# Tuning a nanobody against a Psychrilyobacter DUF4325 protein

The target was a DUF4325 domain-containing protein from Psychrilyobacter.

Target sequence: MVIVVKNFIDQDAEVLYLNIMNNLKRDVKITLDFKGIEKTTYDFLENTVGKVIEEKGFESIQNNIRFRNVDTGIKEMLSKLIKDMNKK

Starting nanobody, numbered sequentially along its chain: QVQLVESGGGLVQAGGSLRLSCAASGFTISGSVLTWYRQAPGKEREWVAAISRTEGRTHYADSVKGRFTISRDNAKNTVYLQMNSLKPEDTAVYYCNVIRRRSSGSVDSYWGQGTQVTVSA

Predicted complex (target, then binder):
């Protein structure tokens, strides 16, 4: 399942989060495609990917979610988010 | 019991229009995220459009933006997908999906059976 993140970036983090969770419940591997996104906020990532980690654990991300077309600045924020969630 | 029933699919020529309906029973769709997915033969199911829990916010895949419109009618407990300017690459089984978060934190997900849309050149 490919989910193009740009379709959610300005408005509804909850909609993206729930769609990720919906597909994880079906045991479907997900690709989050960041094409067309140069910048986003830590809050957006926390309320999407961060919530998934909080609900399903970090291993669920590693095994079931791939990130594609991620700008360097966003990669750094994702790495920081994942490290922060792993600390507690 | 919760049921979702899609209808409105069929065969249409390229450039034509179809309106899909998804009627829900066993719960009210107000307060739920409503999503349309599609799956072409031999391909993965792909996300098409979503509408937020309250009313107004809609989201579309780039491949359908400007051509498709998702809407909800809470009084009829129904979600719609208006598909205009149809192309052969829109050929797929279209699935209605309802997602809600329970107070327990768990996510409930309900799917329809799908409706076939075929767009001929």
């Amino acid at each position: 399942m490919v989910i193009v993140v740009k379709n959610f970036i300005d408005q509804d983090a909850e909609v993206l989060y729930l769609n990720i969770m919906n597909n994880l419940k079906r045991d479907v591997k997900i690709t989050l495609d960041f094409k067309g996104i140069e910048k986003t906020t830590y809050d957006f990532l926390e309320n999407t990917v961060g919530k998934v980690i909080e609900e399903k654990g970090f291993e669920s991300i590693q095994n079931n979610i791939r990130f594609r077309n991620v700008d360097t600045g966003i990669k750094e924020m994702l790495s920081k988010l994942i490290k922060d969630m792993n600390k507690k | 019991q919760v049921q979702l029933v899609e209808s409105g699919g069929g065969l249409v020529q390229a450039g034509g229009s179809l309106r899909l309906s998804c009627a829900a029973s066993g719960f009210t769709i107000s307060g739920s995220v409503l999503t349309w997915y599609r799956q072409a033969p031999g391909k993965e199911r792909e996300w098409v459009a979503a509408i937020s829990r309250t009313e107004g916010r809609t989201h579309y895949a780039d491949s359908v933006k400007g051509r498709f419109t998702i809407s909800r009618d809470n009084a009829k407990n129904t979600v719609y997908l208006q598909m205009n300017s149809l192309k052969p690459e829109d050929t797929a089984v279209y699935y209605c999906n309802v997602i809600r978060r329970r107070s327990s934190g768990s996510v409930d997900s309900y799917w329809g059976q799908g409706t076939q849309v075929t767009v001929s050149a």

All structures and binding effects described here, however plausible, were computed rather than measured.

## Design 1: His59Ile and Arg101Lys

The nanobody received His59Ile in CDR2 and Arg101Lys in CDR3. His59 had touched target Phe8, Gln11, Asp12 and Val15, hydrogen-bonding to Asp12 and the Asn7 backbone, while Arg101 lay near the target's similarly charged Lys51.

Predicted binding improved, and this design became the current lead. Ile59 rested against target Asn7, Phe8 and Val15, and Lys101 met target Tyr17 and Leu18, though it remained near Lys51. Binder Arg57 also gained a salt bridge to target Asp12. Better nonpolar packing may have outweighed the lost hydrogen bonds, but neither change could be credited alone.

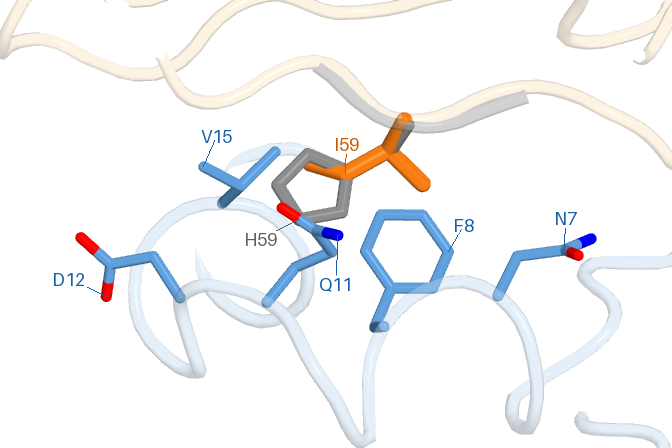
His59Ile, with the old side chain in gray, the new one in orange, and target Asn7, Phe8, Gln11, Asp12 and Val15 in blue. Throughout, dashed lines are the polar contacts of just the one model drawn; some don't hold up in repeat predictions, and the text doesn't count them.

## Design 2: Ser109Tyr

Ser109Tyr replaced a CDR3 serine that had hydrogen-bonded to target Asn22. The change improved predicted binding and was carried forward.

Tyr109 lay against target Met21, Asn22 and Lys25, its broad ring probably covering helix surface beyond serine's reach. Among other shifts, binder Thr35 gained a hydrogen bond to target Asn19, while binder Val107 lost its backbone hydrogen bond to target Lys25.

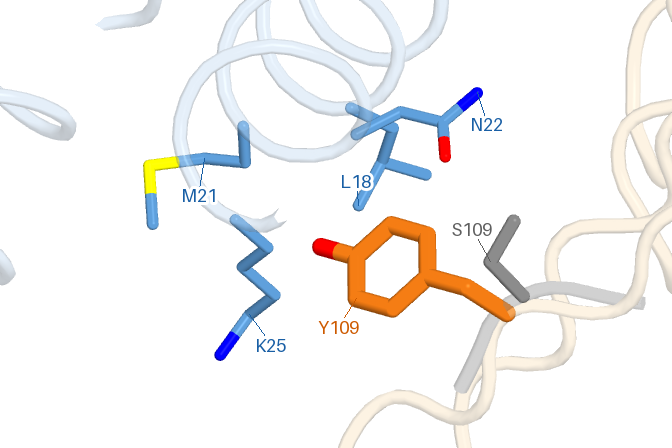
Ser109Tyr beside target Leu18, Met21, Asn22 and Lys25.

## Design 3: Ser52Ile and Ile99Ser

Ser52Ile in CDR2 was paired with Ile99Ser in CDR3. Ser52 had only grazed target Val15, whereas Ile99 had sat against target Leu18, Asn19 and Asn22.

Predicted binding was greatly reduced, and both changes were dropped. The complex could not be modelled reliably. Losing isoleucine's nonpolar bulk against the helix was a plausible cause, although Ser52Ile may have contributed.

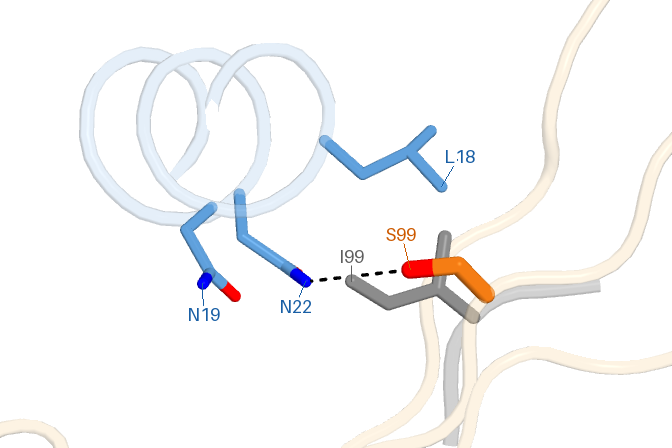
Ile99Ser with target Leu18, Asn19 and Asn22.

## Design 4: Tyr109Leu

Tyr109Leu put a branched aliphatic side chain in place of the CDR3 ring touching target Met21, Asn22 and Lys25. This sharply reduced predicted binding, so the current lead kept tyrosine.

No dependable binding arrangement emerged, but the result suggested that hydrophobicity alone could not substitute for the ring.

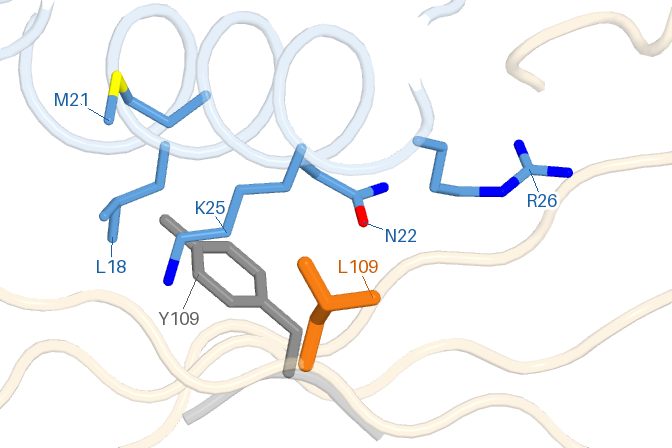
Tyr109Leu among target Leu18, Met21, Asn22, Lys25 and Arg26.

## Design 5: Ile59His and Ile99Leu

Ile59His restored the original CDR2 residue, and Ile99Leu moved a side-chain branch in CDR3. Ile59 had contacted target Asn7, Phe8, Asp12 and Val15, and Ile99 target Leu18, Asn19 and Asn22.

A large reduction in predicted binding followed, and neither change was kept. The nanobody's placement was too uncertain to reveal new contacts. Histidine's polarity, leucine's different shape, or both may have disturbed the packing.

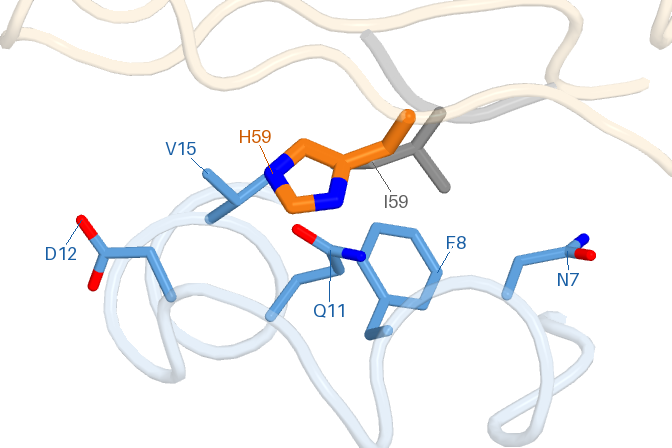
Ile59His near target Asn7, Phe8, Gln11, Asp12 and Val15.

## Design 6: Ala50Gln

Ala50Gln lengthened a CDR2 residue that had lightly brushed target Val15. Predicted binding was strongly reduced, and alanine stayed.

With no trustworthy model of the complex, the cause remained uncertain. A longer, polar side chain may have crowded this nonpolar spot, since light contact need not mean spare room.

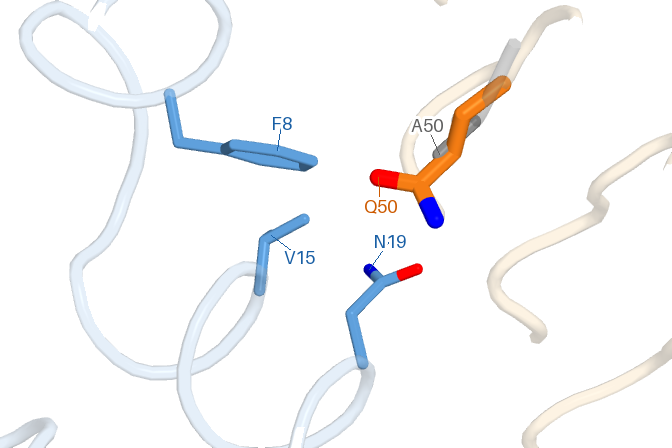
Ala50Gln with target Phe8, Val15 and Asn19.

## Design 7: Arg53Lys

Arg53Lys exchanged one positive residue for another in CDR2, where arginine had touched target Glu14 and formed a salt bridge with it. The exchange greatly reduced predicted binding and was discarded.

The new contacts could not be established. Charge alone was apparently insufficient, perhaps because lysine lacks arginine's reach and its flat group of hydrogen-bond donors.

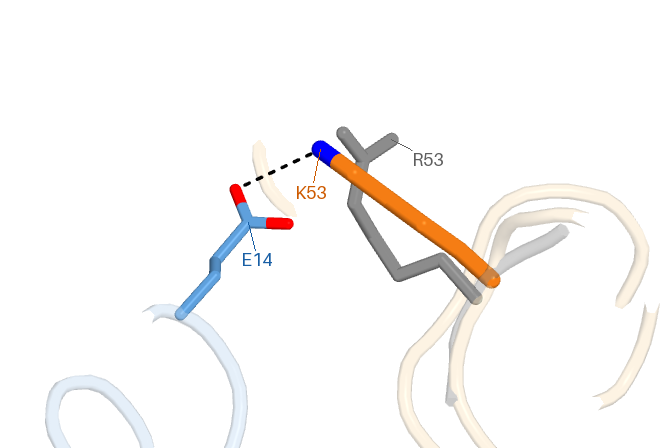
Arg53Lys beside target Glu14.

## Design 8: Tyr109Val

Tyr109Val placed a short, branched residue where the CDR3 tyrosine had covered target Met21, Asn22 and Lys25. Against the current lead, predicted binding was much reduced, and the change was dropped.

Here too, the modelling gave no reliable complex. Like leucine, valine probably could not span the surface that the ring had covered.

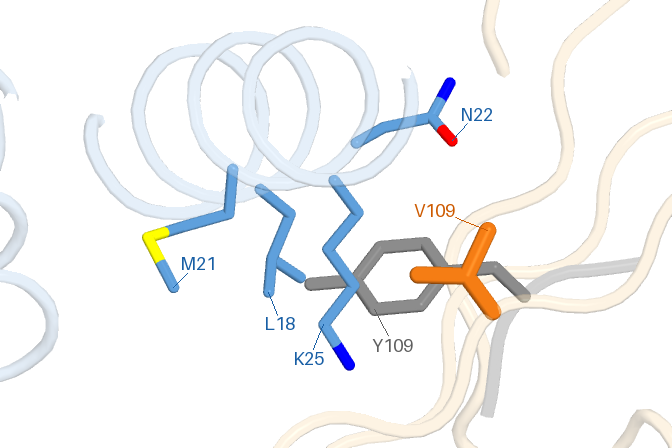
Tyr109Val with target Leu18, Met21, Asn22 and Lys25.

## Design 9: Asn97Ser

Asn97Ser shortened a CDR3 residue that had hydrogen-bonded to target Asn22. Predicted binding improved, making this design the current lead.

Ser97 bonded to the same partner, so the contacts did not explain the gain. Possibly the smaller side chain fitted more easily around target Asn22, which binder Ile99 and Tyr109 also touched.

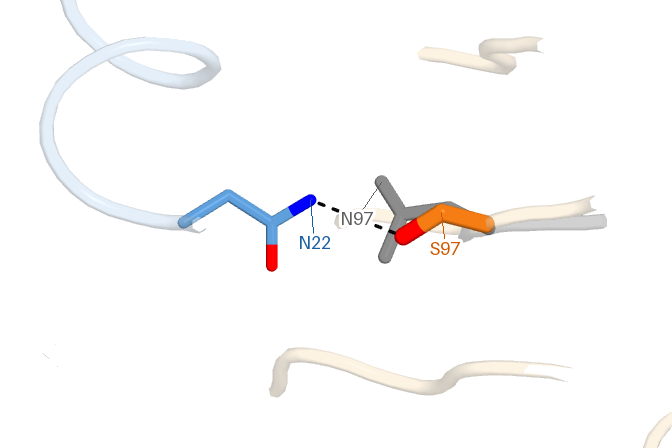
Asn97Ser next to target Asn22.

## Design 10: Ser52Arg

Ser52Arg introduced a long, charged side chain where the CDR2 serine had scarcely reached target Val15. Predicted binding was essentially unchanged, and serine was retained.

Arg52 touched target Gln11 and Val15 and hydrogen-bonded to the Gln11 backbone. The binder's framework gained contacts with target Val2, while its Tyr37 lost a hydrogen bond to target Asn23. That loss, with the cost of immobilizing arginine, may have offset the gains.

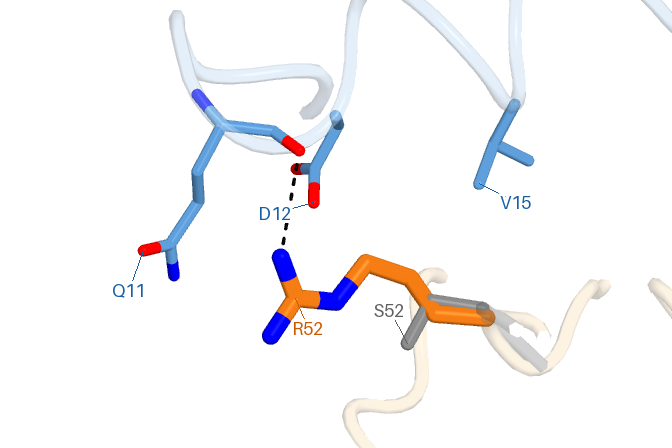
Ser52Arg with target Gln11, Asp12 and Val15.

## Design 11: Ser106Ala

Ser106Ala removed a hydroxyl from a CDR3 residue that had no persistent contact with the target. It left predicted binding about the same and was not adopted. Alanine found no steady partner either, which probably explained the neutral result.

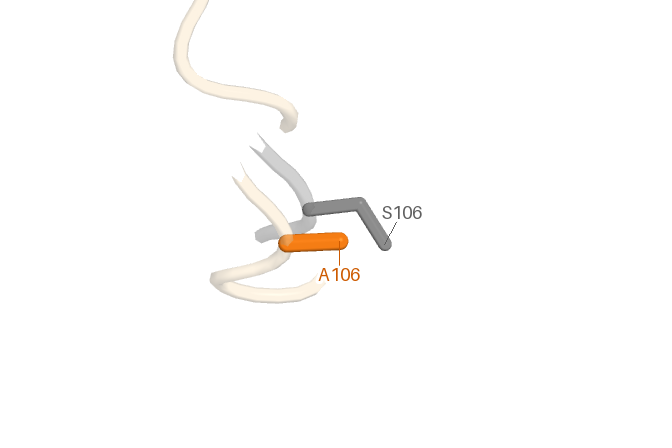
Ser106Ala, with no target residue close enough to be drawn.

## Design 12: Gly56Asn

Gly56Asn added a side chain at a CDR2 position that had not consistently touched the target. With predicted binding virtually unchanged, the current lead stood.

Asn56 also made no lasting contact. Neighboring binder Arg57 lost its packing against target Asp12, apparently at little cost.

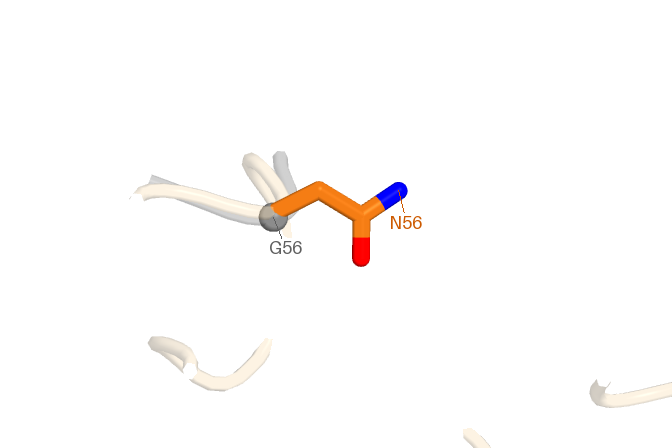
Gly56Asn, with no target residue near enough to appear.

## Design 13: Thr35Ser and Arg53Ser

Thr35Ser in CDR1 accompanied Arg53Ser in CDR2. Thr35 had hydrogen-bonded to target Asn19, and Arg53 had formed the salt bridge to target Glu14. Together the changes greatly reduced predicted binding, and both were set aside.

Ser35 kept its hydrogen bond, but Ser53 hardly reached Glu14, and binder Tyr37 lost a hydrogen bond to target Asn22. The missing salt bridge was the likelier cause, given the earlier sensitivity to Arg53Lys, though Thr35Ser was never tested alone.

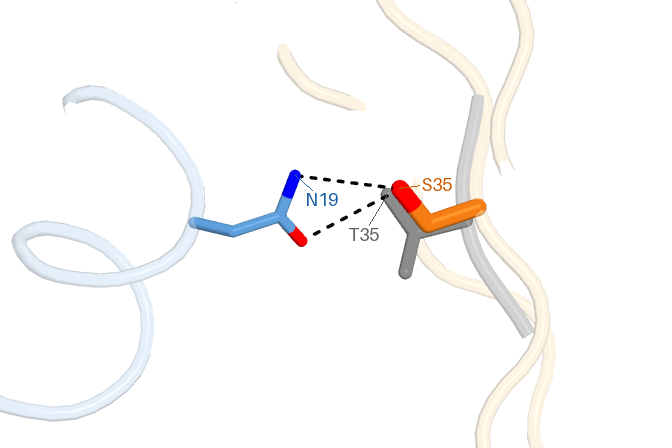
Thr35Ser beside target Asn19.

## Design 14: Ile99Tyr

Ile99Tyr brought an aromatic ring to the CDR3 position touching target Leu18, Asn19 and Asn22. Predicted binding was heavily reduced, so isoleucine remained.

Tyr99 kept those partners and added a hydrogen bond to Asn19. However, binder Thr35 lost its own bond to that residue, binder Arg57 lost packing against target Asp12, and binder Lys101 lost a salt bridge it had by then formed with target Glu14. The ring's bulk probably displaced neighboring parts of the interface.

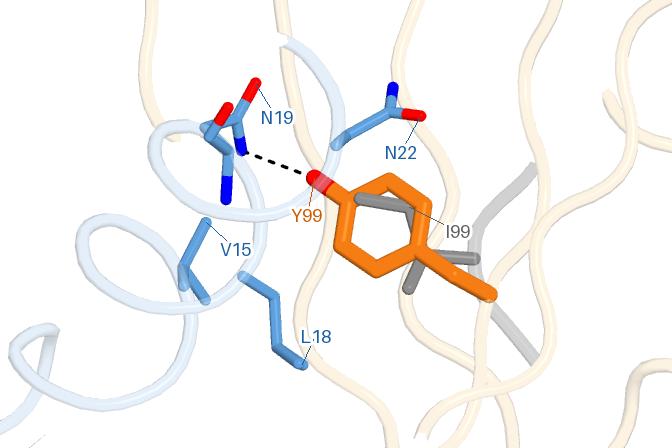
Ile99Tyr among target Val15, Leu18, Asn19 and Asn22.

## Design 15: Arg53His and Ile59Val

Arg53His and Ile59Val both shortened CDR2 side chains. Arg53 had paired with target Glu14, and Ile59 had touched target Asn7, Phe8, Asp12 and Val15. Predicted binding was reduced, and neither change was carried forward.

His53 only skimmed Glu14, and Val59 retained just Asp12. Binder Val33, Thr35 and Arg57 also lost contacts with target Val15, Asn19 and Asp12, respectively. Both new residues seemed to lack reach, but their effects could not be separated.

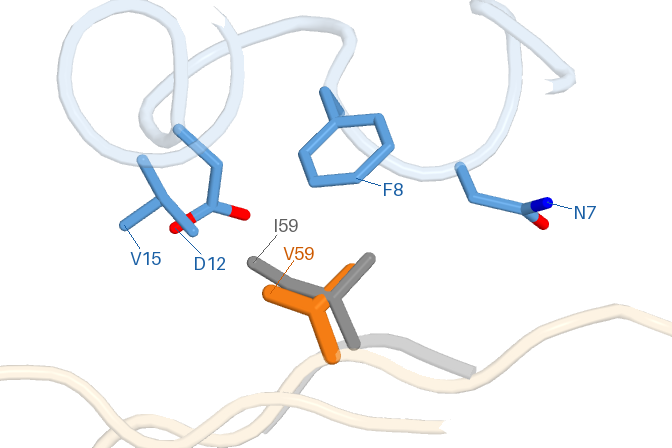
Ile59Val with target Asn7, Phe8, Asp12 and Val15.

## Design 16: Tyr109Leu

Tyr109Leu, now in a nanobody carrying Ser97, replaced the CDR3 ring lying against target Met21, Asn22 and Lys25. The result was a large reduction in predicted binding, and the current lead held.

Leu109 touched Asn22 and Lys25 but missed Met21, and binder Lys101 lost its salt bridge to target Glu14. As in designs 4 and 8, the ring's breadth appeared to matter.

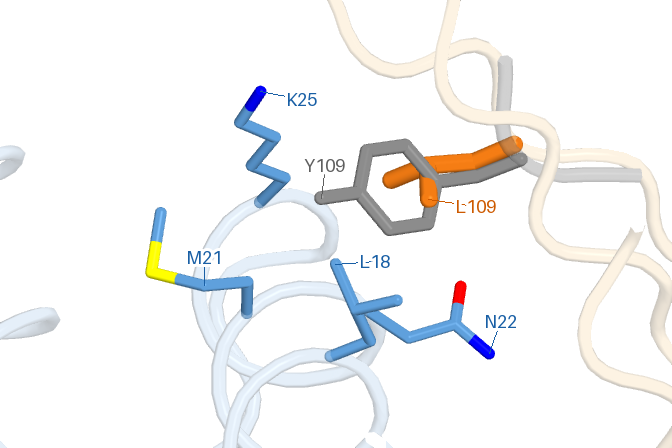
Tyr109Leu beside target Leu18, Met21, Asn22 and Lys25.

## The best design and what the predictions favor

Design 9 was the best overall, carrying His59Ile, Asn97Ser, Arg101Lys and Ser109Tyr. Its predicted binding was greatly improved over the starting nanobody, and its interface was modelled with moderate confidence.

Final sequence: QVQLVESGGGLVQAGGSLRLSCAASGFTISGSVLTWYRQAPGKEREWVAAISRTEGRTIYADSVKGRFTISRDNAKNTVYLQMNSLKPEDTAVYYCSVIRKRSSGSVDYYWGQGTQVTVSA

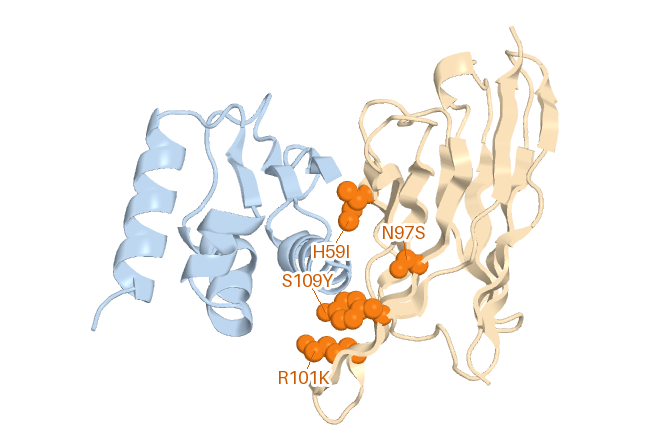
The final complex, with the target in pale blue, the binder in pale orange, and side chains that differ from the start as orange spheres.

The predictions favor a binder closely fitted to the target's helical face from Gln11 to Arg26. In CDR3, that means a broad tyrosine ring at 109 over target Met21, Asn22 and Lys25, isoleucine at 99 against target Leu18, and a small hydrogen-bonding serine at 97 beside target Asn22. Binder Thr35, Tyr37 and Trp111 supply further modelled hydrogen bonds to the helix's asparagines, although their individual importance was not tested.

In CDR2, the predictions favor arginine at 53 for the salt bridge to target Glu14, and a small alanine at 50. Nonpolar Ile59, against target Phe8 and Val15, and CDR3's Lys101, also paired with target Glu14, are supported only by combined changes.

The predictions argue against aliphatic replacements at binder position 109, shorter residues at 53, a bulky ring at 99 and glutamine at 50. Arginine at 52 and the changes at 56 and 106 offered no predicted gain. On this target, preserving the fit of neighboring residues appears to matter more than simply adding contacts.